Side-chain replacements in a minibinder against HigA

The starting design was a helical minibinder of 67 residues, modelled with its first two helices against a largely helical patch of the bacterial killer suppression protein HigA.

Target sequence: MDISFKNNRIEKICNNEKVMSKHLDKQNAKKLKQRLFELRAASSLDKISHLPPPRLHELDQDRNGQFAVDLKHPFRLIFEPDHDPVPRKSDGGIDRTLISAIKIIEVGVDYHGK

Starting design: NSPEEREERAERQVALEDLQAFAALEKAKGTRAAKERFRYMARLFLKAFPDEESRRRVAELKERYDQ

This is the structural model for those sequences.
Amino acid sequence: MDISFKNNRIEKICNNEKVMSKHLDKQNAKKLKQRLFELRAASSLDKISHLPPPRLHELDQDRNGQFAVDLKHPFRLIFEPDHDPVPRKSDGGIDRTLISAIKIIEVGVDYHGK
Amino acid sequence: NSPEEREERAERQVALEDLQAFAALEKAKGTRAAKERFRYMARLFLKAFPDEESRRRVAELKERYDQ
Repeated sequence: MDISFKNNRIEKICNNEKVMSKHLDKQNAKKLKQRLFELRAASSLDKISHLPPPRLHELDQDRNGQFAVDLKHPFRLIFEPDHDPVPRKSDGGIDRTLISAIKIIEVGVDYHGK
Repeated sequence: NSPEEREERAERQVALEDLQAFAALEKAKGTRAAKERFRYMARLFLKAFPDEESRRRVAELKERYDQ
């Protein structure tokens, strides 16, 4: 998929080894590189497993319409569809088969913390 | 074997299968742009999995791509 970033800080964390290592511990930095490879290799979001290791899932409440994949527990990579409008199924849910571009929102946040 | 080492080995295998599937799709296109995308993805894979086995597997995949 095509990957964009919320801002320059997020982009540097994801693409610059020195910045990544300052923001993330060694294990989370390794997991981040693995998840970014998987997300880039996938043609659409439906190709990403809802099972471990990535455990893709849609968020709710204040993050409605955003998605998470696991880094090292409890930390996550958070992103959203980069489409306007966001493709939806007839039931109103996001159509993951039509998501071919994503924007990274946060890197290494605790799923329950922030 | 720690749970973390088993998880990493499983993730490497899944990622290698993803790279192999990506390589097959790009090779079928047969363009210079497709070859460059494959080479970019191979570099990303080795950044994620820098071990000797991963390097060997990528080298073998590159050889098959050029056949």

The target's Phe37 lay against binder residues Ala15 and Leu19 from helix 1 and Met41 and Phe45 from helix 2. The binder's Glu8 and Glu11 formed salt bridges nearby, while its Ala48 and Phe49 rested on target Gln34. All structures here, and every gain, loss or lack of change, were estimated by computation rather than measured. Each round was built on, and compared with, the best design so far, called the baseline.

1. A48K, in helix 2, was predicted to be deleterious. Alanine had rested against the target's Lys33 and Gln34, whereas the lysine variant could not be placed reliably. A positive charge may have been unwelcome beside the target's own lysines.

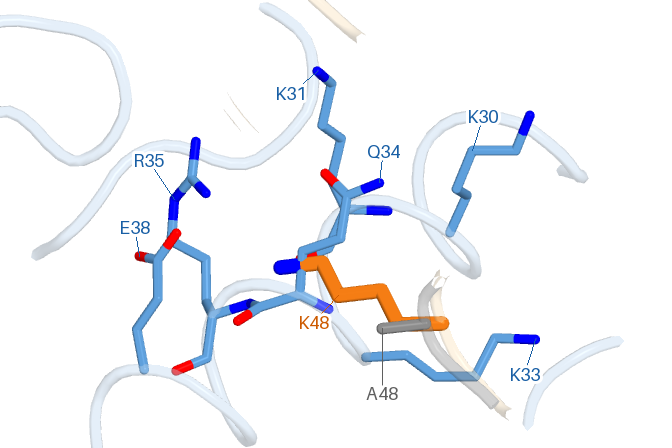
A48K overlaid on the earlier pose near target Lys33 and Gln34, with the old side chain gray, the new one orange and target residues blue. In every panel, a dashed line is a polar contact in that particular model; the text follows the consensus of the predictions, so the two can differ.

2. E11W, in helix 1, ranked worse than the baseline. Glutamate had formed salt bridges with target Lys31 and Arg35, despite the like charge of nearby Glu38. Tryptophan gave no dependable binding arrangement, plausibly because a bulky, neutral ring cannot supply that charge pairing.

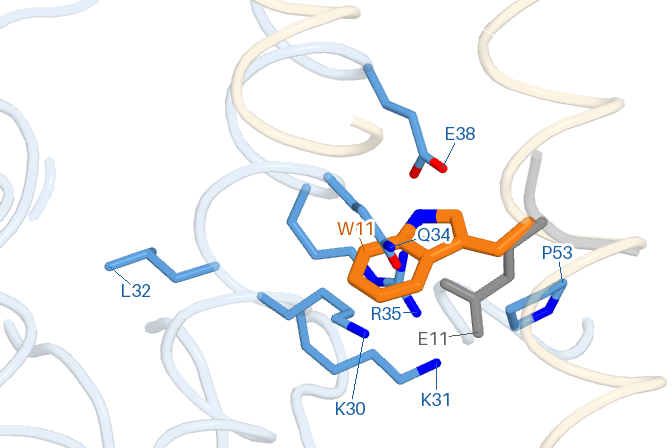
E11W overlaid on the earlier pose near target Lys31, Arg35 and Glu38.

3. With F49L, in the loop after helix 2, predicted binding was weaker. Phenylalanine had leaned on target Gln34, and with leucine the binder's placement became uncertain. The starting interface may have depended on that ring for support.

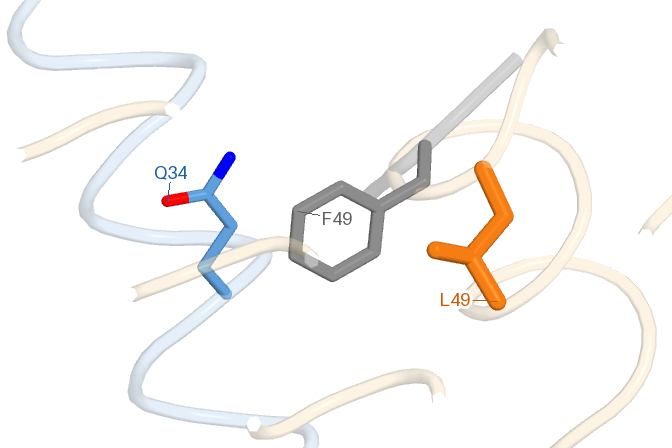
F49L overlaid on the earlier pose beside target Gln34.

4. A48L scored far above the baseline and was carried forward. Leucine kept the contacts with target Lys33 and Gln34, reached Phe37 and made a backbone hydrogen bond to Lys30. Elsewhere, binder Phe22 settled onto target Ala41, binder Leu44 onto Phe37, and binder Glu11 hydrogen-bonded to Gln34, although binder Phe49 lost its packing. The larger aliphatic side chain probably filled space that alanine had left open.

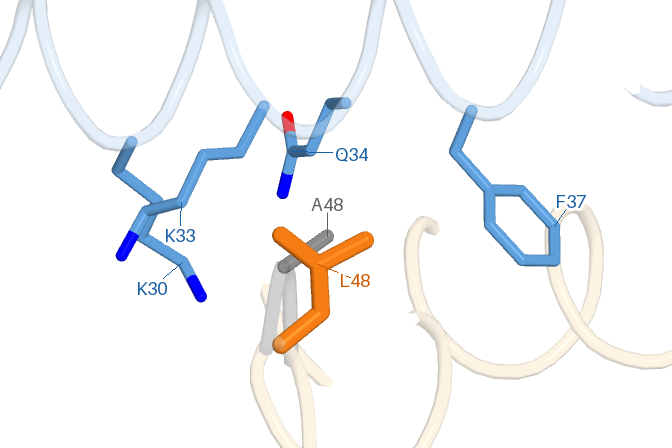
A48L among target Lys30, Lys33, Gln34 and Phe37.

5. Y40W and F49W together had a negative predicted effect. In helix 2, Tyr40 had only grazed target Arg40, while Trp40 lay against it and hydrogen-bonded to target Asn15. Trp49 found no lasting contact. Binder Leu48 lost its hold on target Lys30 and Phe37, and binder Glu7 its salt bridge to Lys31. Those losses may have outweighed the gains, but neither replacement could be blamed alone.

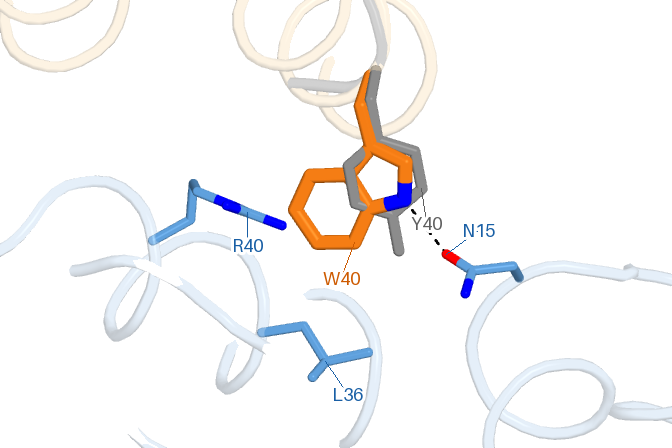
Y40W near target Asn15 and Arg40, with the old binder overlaid on the new pose.

6. E8Y with L25R, both in helix 1, was predicted to be beneficial, and the pair joined the baseline. Leu25 had merely brushed target Ser43, whereas arginine packed against it and hydrogen-bonded to the backbone of target Ala41. Tyr8 gave up the salt bridge to target Lys30 without finding a steady partner, and binder Leu48 lost its backbone bond there. Arginine's contacts offered the more obvious explanation, but neither change was tested separately.

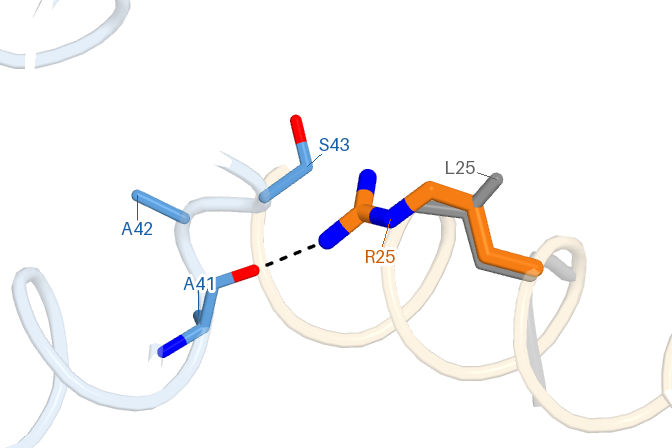
L25R beside target Ala41, Ala42 and Ser43.

7. E11Y plus D18N scored below the baseline. Tyrosine hydrogen-bonded to target Glu38 and the Gln34 backbone, but lacked the salt bridges that Glu11 had been making, in this baseline, to Lys30 and Lys31. Asn18, like the aspartate before it, hardly met the target. Lost charge pairing would fit round 2, although the second replacement clouded the comparison.

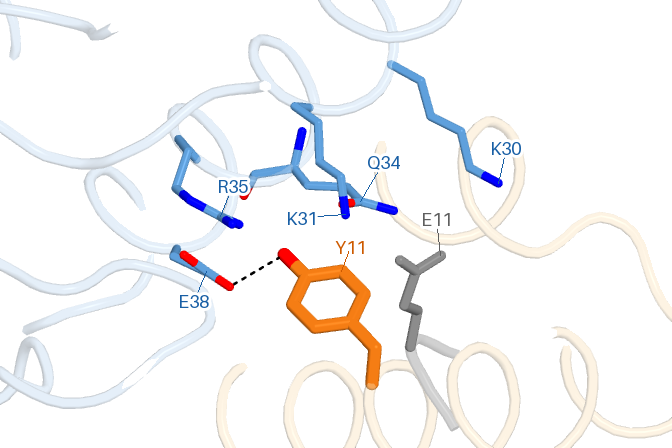
E11Y with target Lys30, Lys31, Gln34 and Glu38.

8. For L48Y, predicted binding was far weaker. Tyrosine still met target Lys33 and Phe37 but lost leucine's contact with Gln34, and binder Asp18 ended up near the like-charged target Glu38. A long, flat ring probably fitted this spot less well than a compact, branched chain.

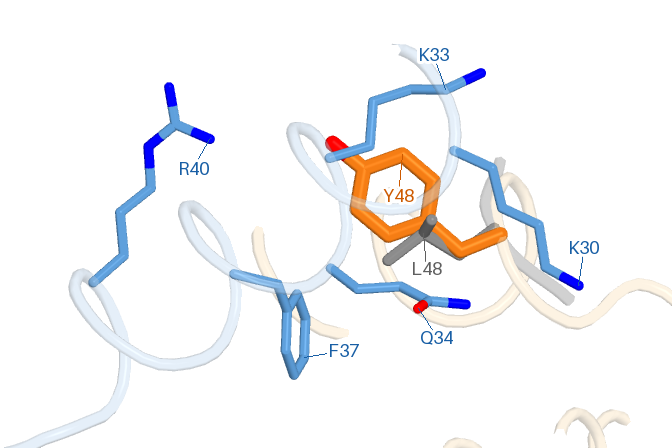
L48Y near target Lys33, Gln34 and Phe37.

9. M41E, in helix 2, was predicted to be strongly deleterious. Methionine had stretched across target Phe37, Arg40 and Ala41, and no trustworthy pose emerged with glutamate. Burying a charge against that largely nonpolar surface likely cost more than any attraction to Arg40 could repay.

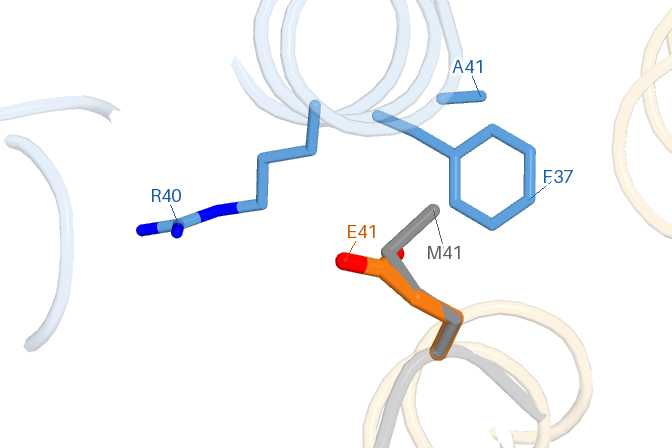
M41E overlaid on the earlier pose near target Phe37, Arg40 and Ala41.

10. M41I ranked worse. Isoleucine touched the same target residues as methionine, but binder Glu11 lost its salt bridge to target Lys31 and its packing on Gln34. New contacts from binder Phe22, Tyr40 and Leu44 did not compensate. The shorter, stiffer side chain may have shifted how the helices sat.

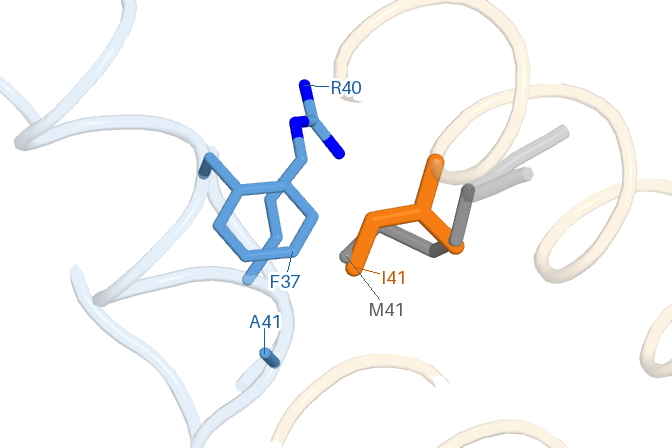
M41I against target Phe37, Arg40 and Ala41.

11. The predicted effect of F22M combined with L48Y was strongly negative. In helix 1, Phe22 had rested on target Ala41, while methionine only skimmed it and Arg40. Tyr48 again missed target Gln34. Since L48Y alone had ranked far worse, this round said little about methionine at position 22.

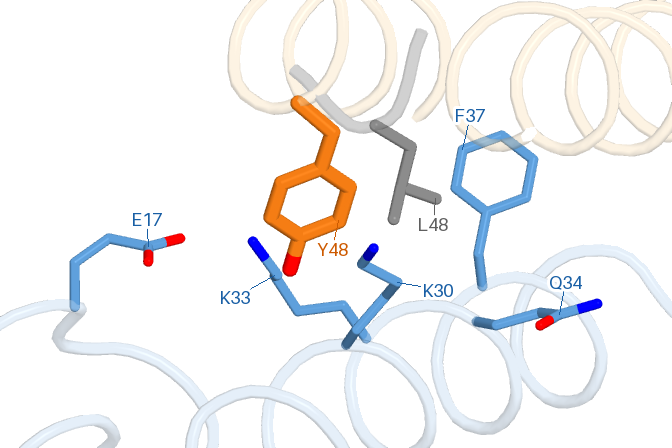
L48Y with target Lys30, Lys33, Gln34 and Phe37.

12. P3E was predicted to be neutral and was not kept. Neither proline nor glutamate, at the beginning of helix 1, engaged the target consistently. Binder Glu11 lost its packing on target Gln34, apparently at little cost.

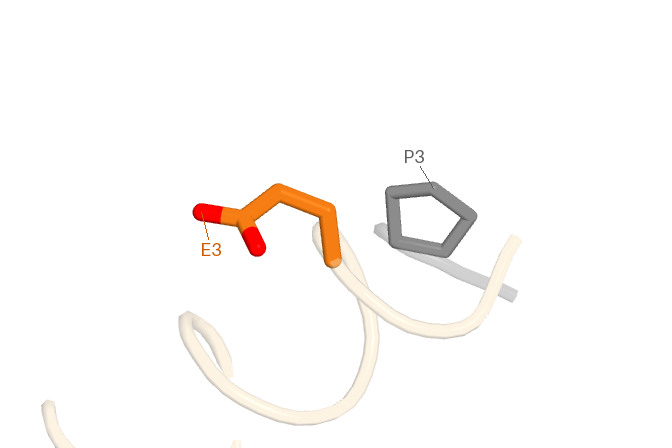
P3E, with no target residue close enough to draw.

13. L48G scored far below the baseline. Glycine retained none of leucine's packing on target Lys33, Gln34 and Phe37. Removing the side chain probably left a gap, and glycine's flexibility may also have loosened the end of helix 2.

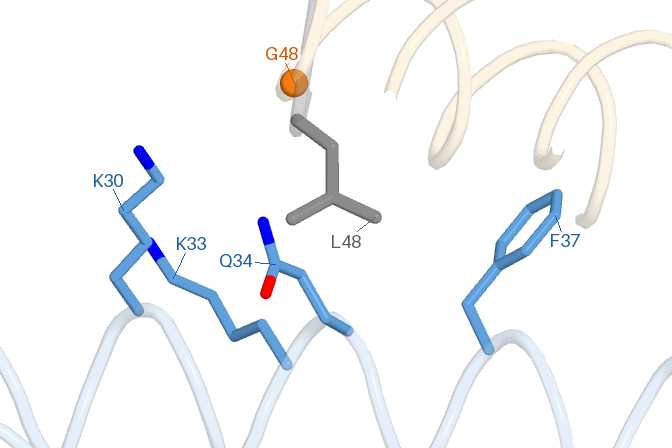
L48G beside target Lys33, Gln34 and Phe37.

14. F22Y left predicted binding about the same, so phenylalanine stayed. Both rings lay on target Ala41, suggesting that the ring supplied the contact and the added hydroxyl was simply tolerated.

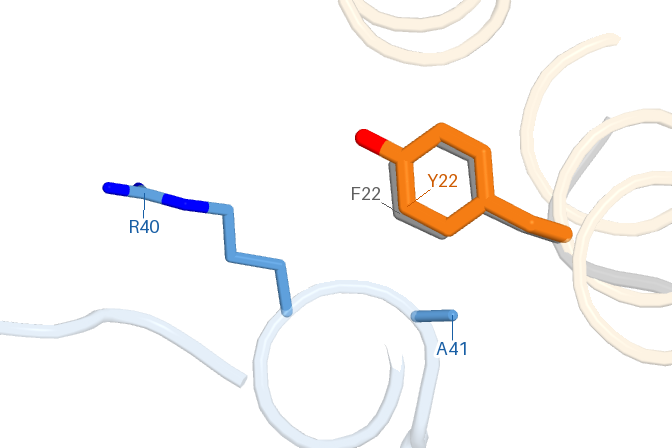
F22Y next to target Arg40 and Ala41.

15. R55A ranked about level with the baseline and was not adopted. This helix 3 position had no persistent target contact with either side chain, which probably explains why removing its charge mattered so little.

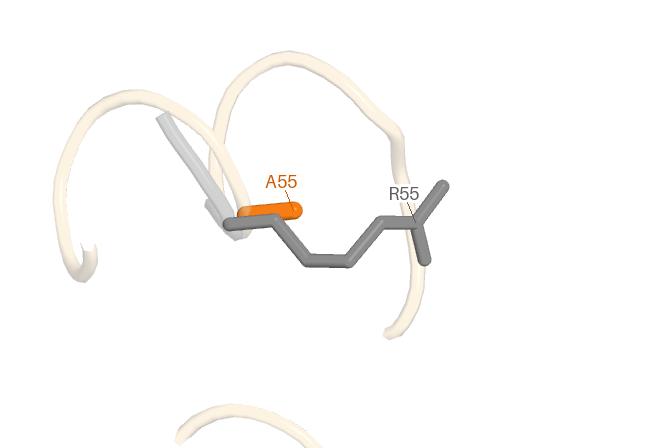
R55A, with no target residue within drawing range.

16. F49T had an essentially neutral predicted effect, leaving the baseline unchanged. Phe49 had no stable target contact in this baseline, and neither did threonine. The contrast with round 3 suggests that the ring mattered less once Leu48 was present, although the replacements also differed.

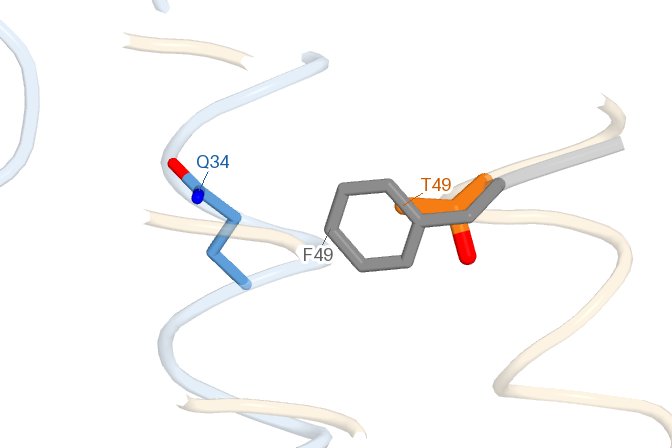
F49T near target Gln34.

17. With D18A, in helix 1, predicted binding was stronger, and this variant became the baseline. Aspartate had sat at the fringe of target Phe37, Glu38 and Ala41, whereas alanine packed directly against Glu38. Binder Glu11 gained a salt bridge to target Arg35 and a backbone hydrogen bond to Gln34, though it also came close to Glu38. Removing a negative charge opposite a target glutamate plausibly let the helix sit more snugly.

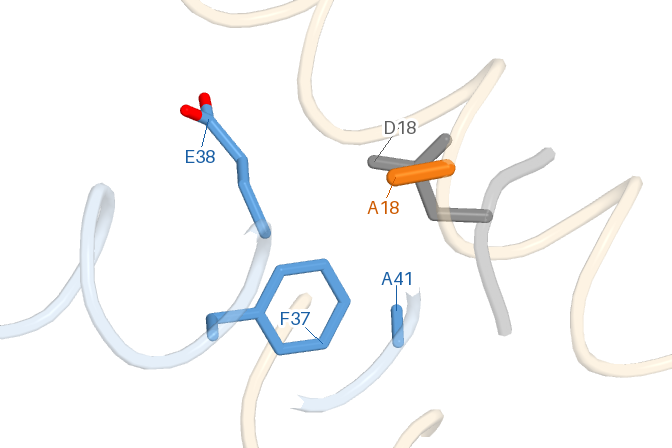
D18A facing target Phe37, Glu38 and Ala41.

18. V14D, in helix 1, was predicted to be deleterious. Valine had nestled against target Glu38, Pro53 and Pro54, while aspartate kept only a glancing contact with Pro53. Binder Ala18 also came away from Glu38, and binder Glu11 lost a hydrogen bond to target Gln34. A carboxylate was probably a poor match for both the proline rings and the neighboring acid.

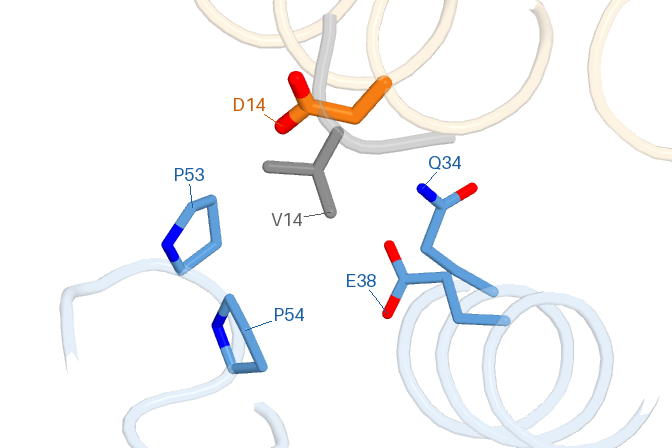
V14D near target Glu38, Pro53 and Pro54.

19. F45W, in helix 2, scored below the baseline. Both side chains lay against target Phe37, so the contacts did not explain the difference.

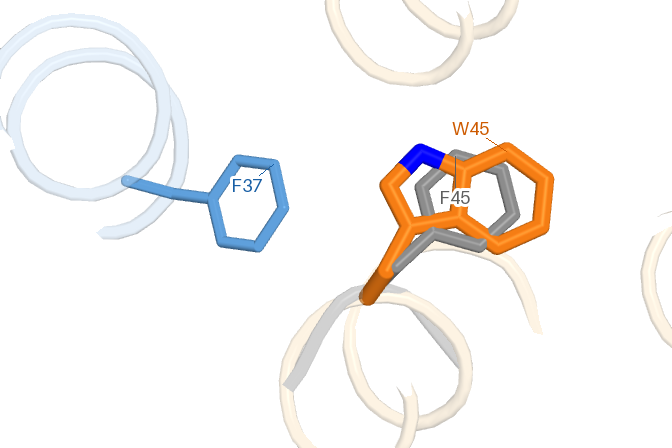
F45W beside target Phe37.

The best design overall came from round 17 and carried E8Y, D18A, L25R and A48L. It ranked far better than the start, and its interface was predicted with confidence.

Final design: NSPEEREYRAERQVALEALQAFAAREKAKGTRAAKERFRYMARLFLKLFPDEESRRRVAELKERYDQ

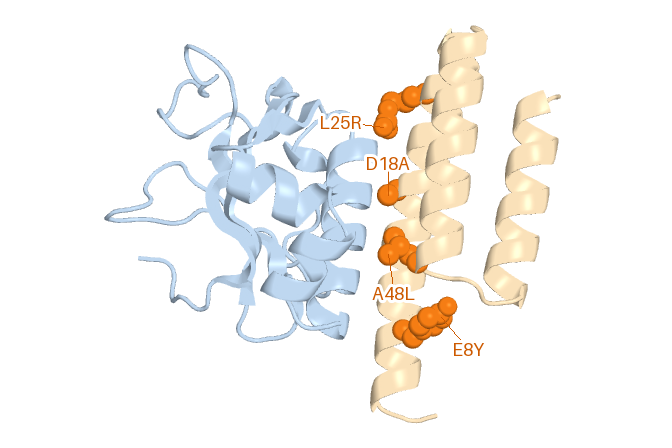
The whole final complex, with the target pale blue, the binder pale orange and side chains that differ from the start as orange spheres.

Taken together, the predictions favored a close nonpolar fit around target Phe37, supplied by binder Ala15, Leu19, Met41, Leu44, Phe45 and Leu48. Leucine was the best residue tried at 48, where it spanned target Lys33, Gln34 and Phe37. Methionine was preferred at 41 and phenylalanine at 45, even over other hydrophobic options.

Around that core, they favored glutamate at binder position 11 to pair with target Lys31 and Arg35, and small nonpolar residues facing target Glu38, namely valine at 14 and alanine at 18. Either phenylalanine or tyrosine served at 22, and arginine at 25 reached the target's Ala41 backbone, though its predicted benefit was seen only together with Tyr8. The changes tried at 3 and 55 made little difference. The predictions argued against acidic side chains at 14, 18 and 41, aromatic rings at 11, and lysine, tyrosine or glycine at 48.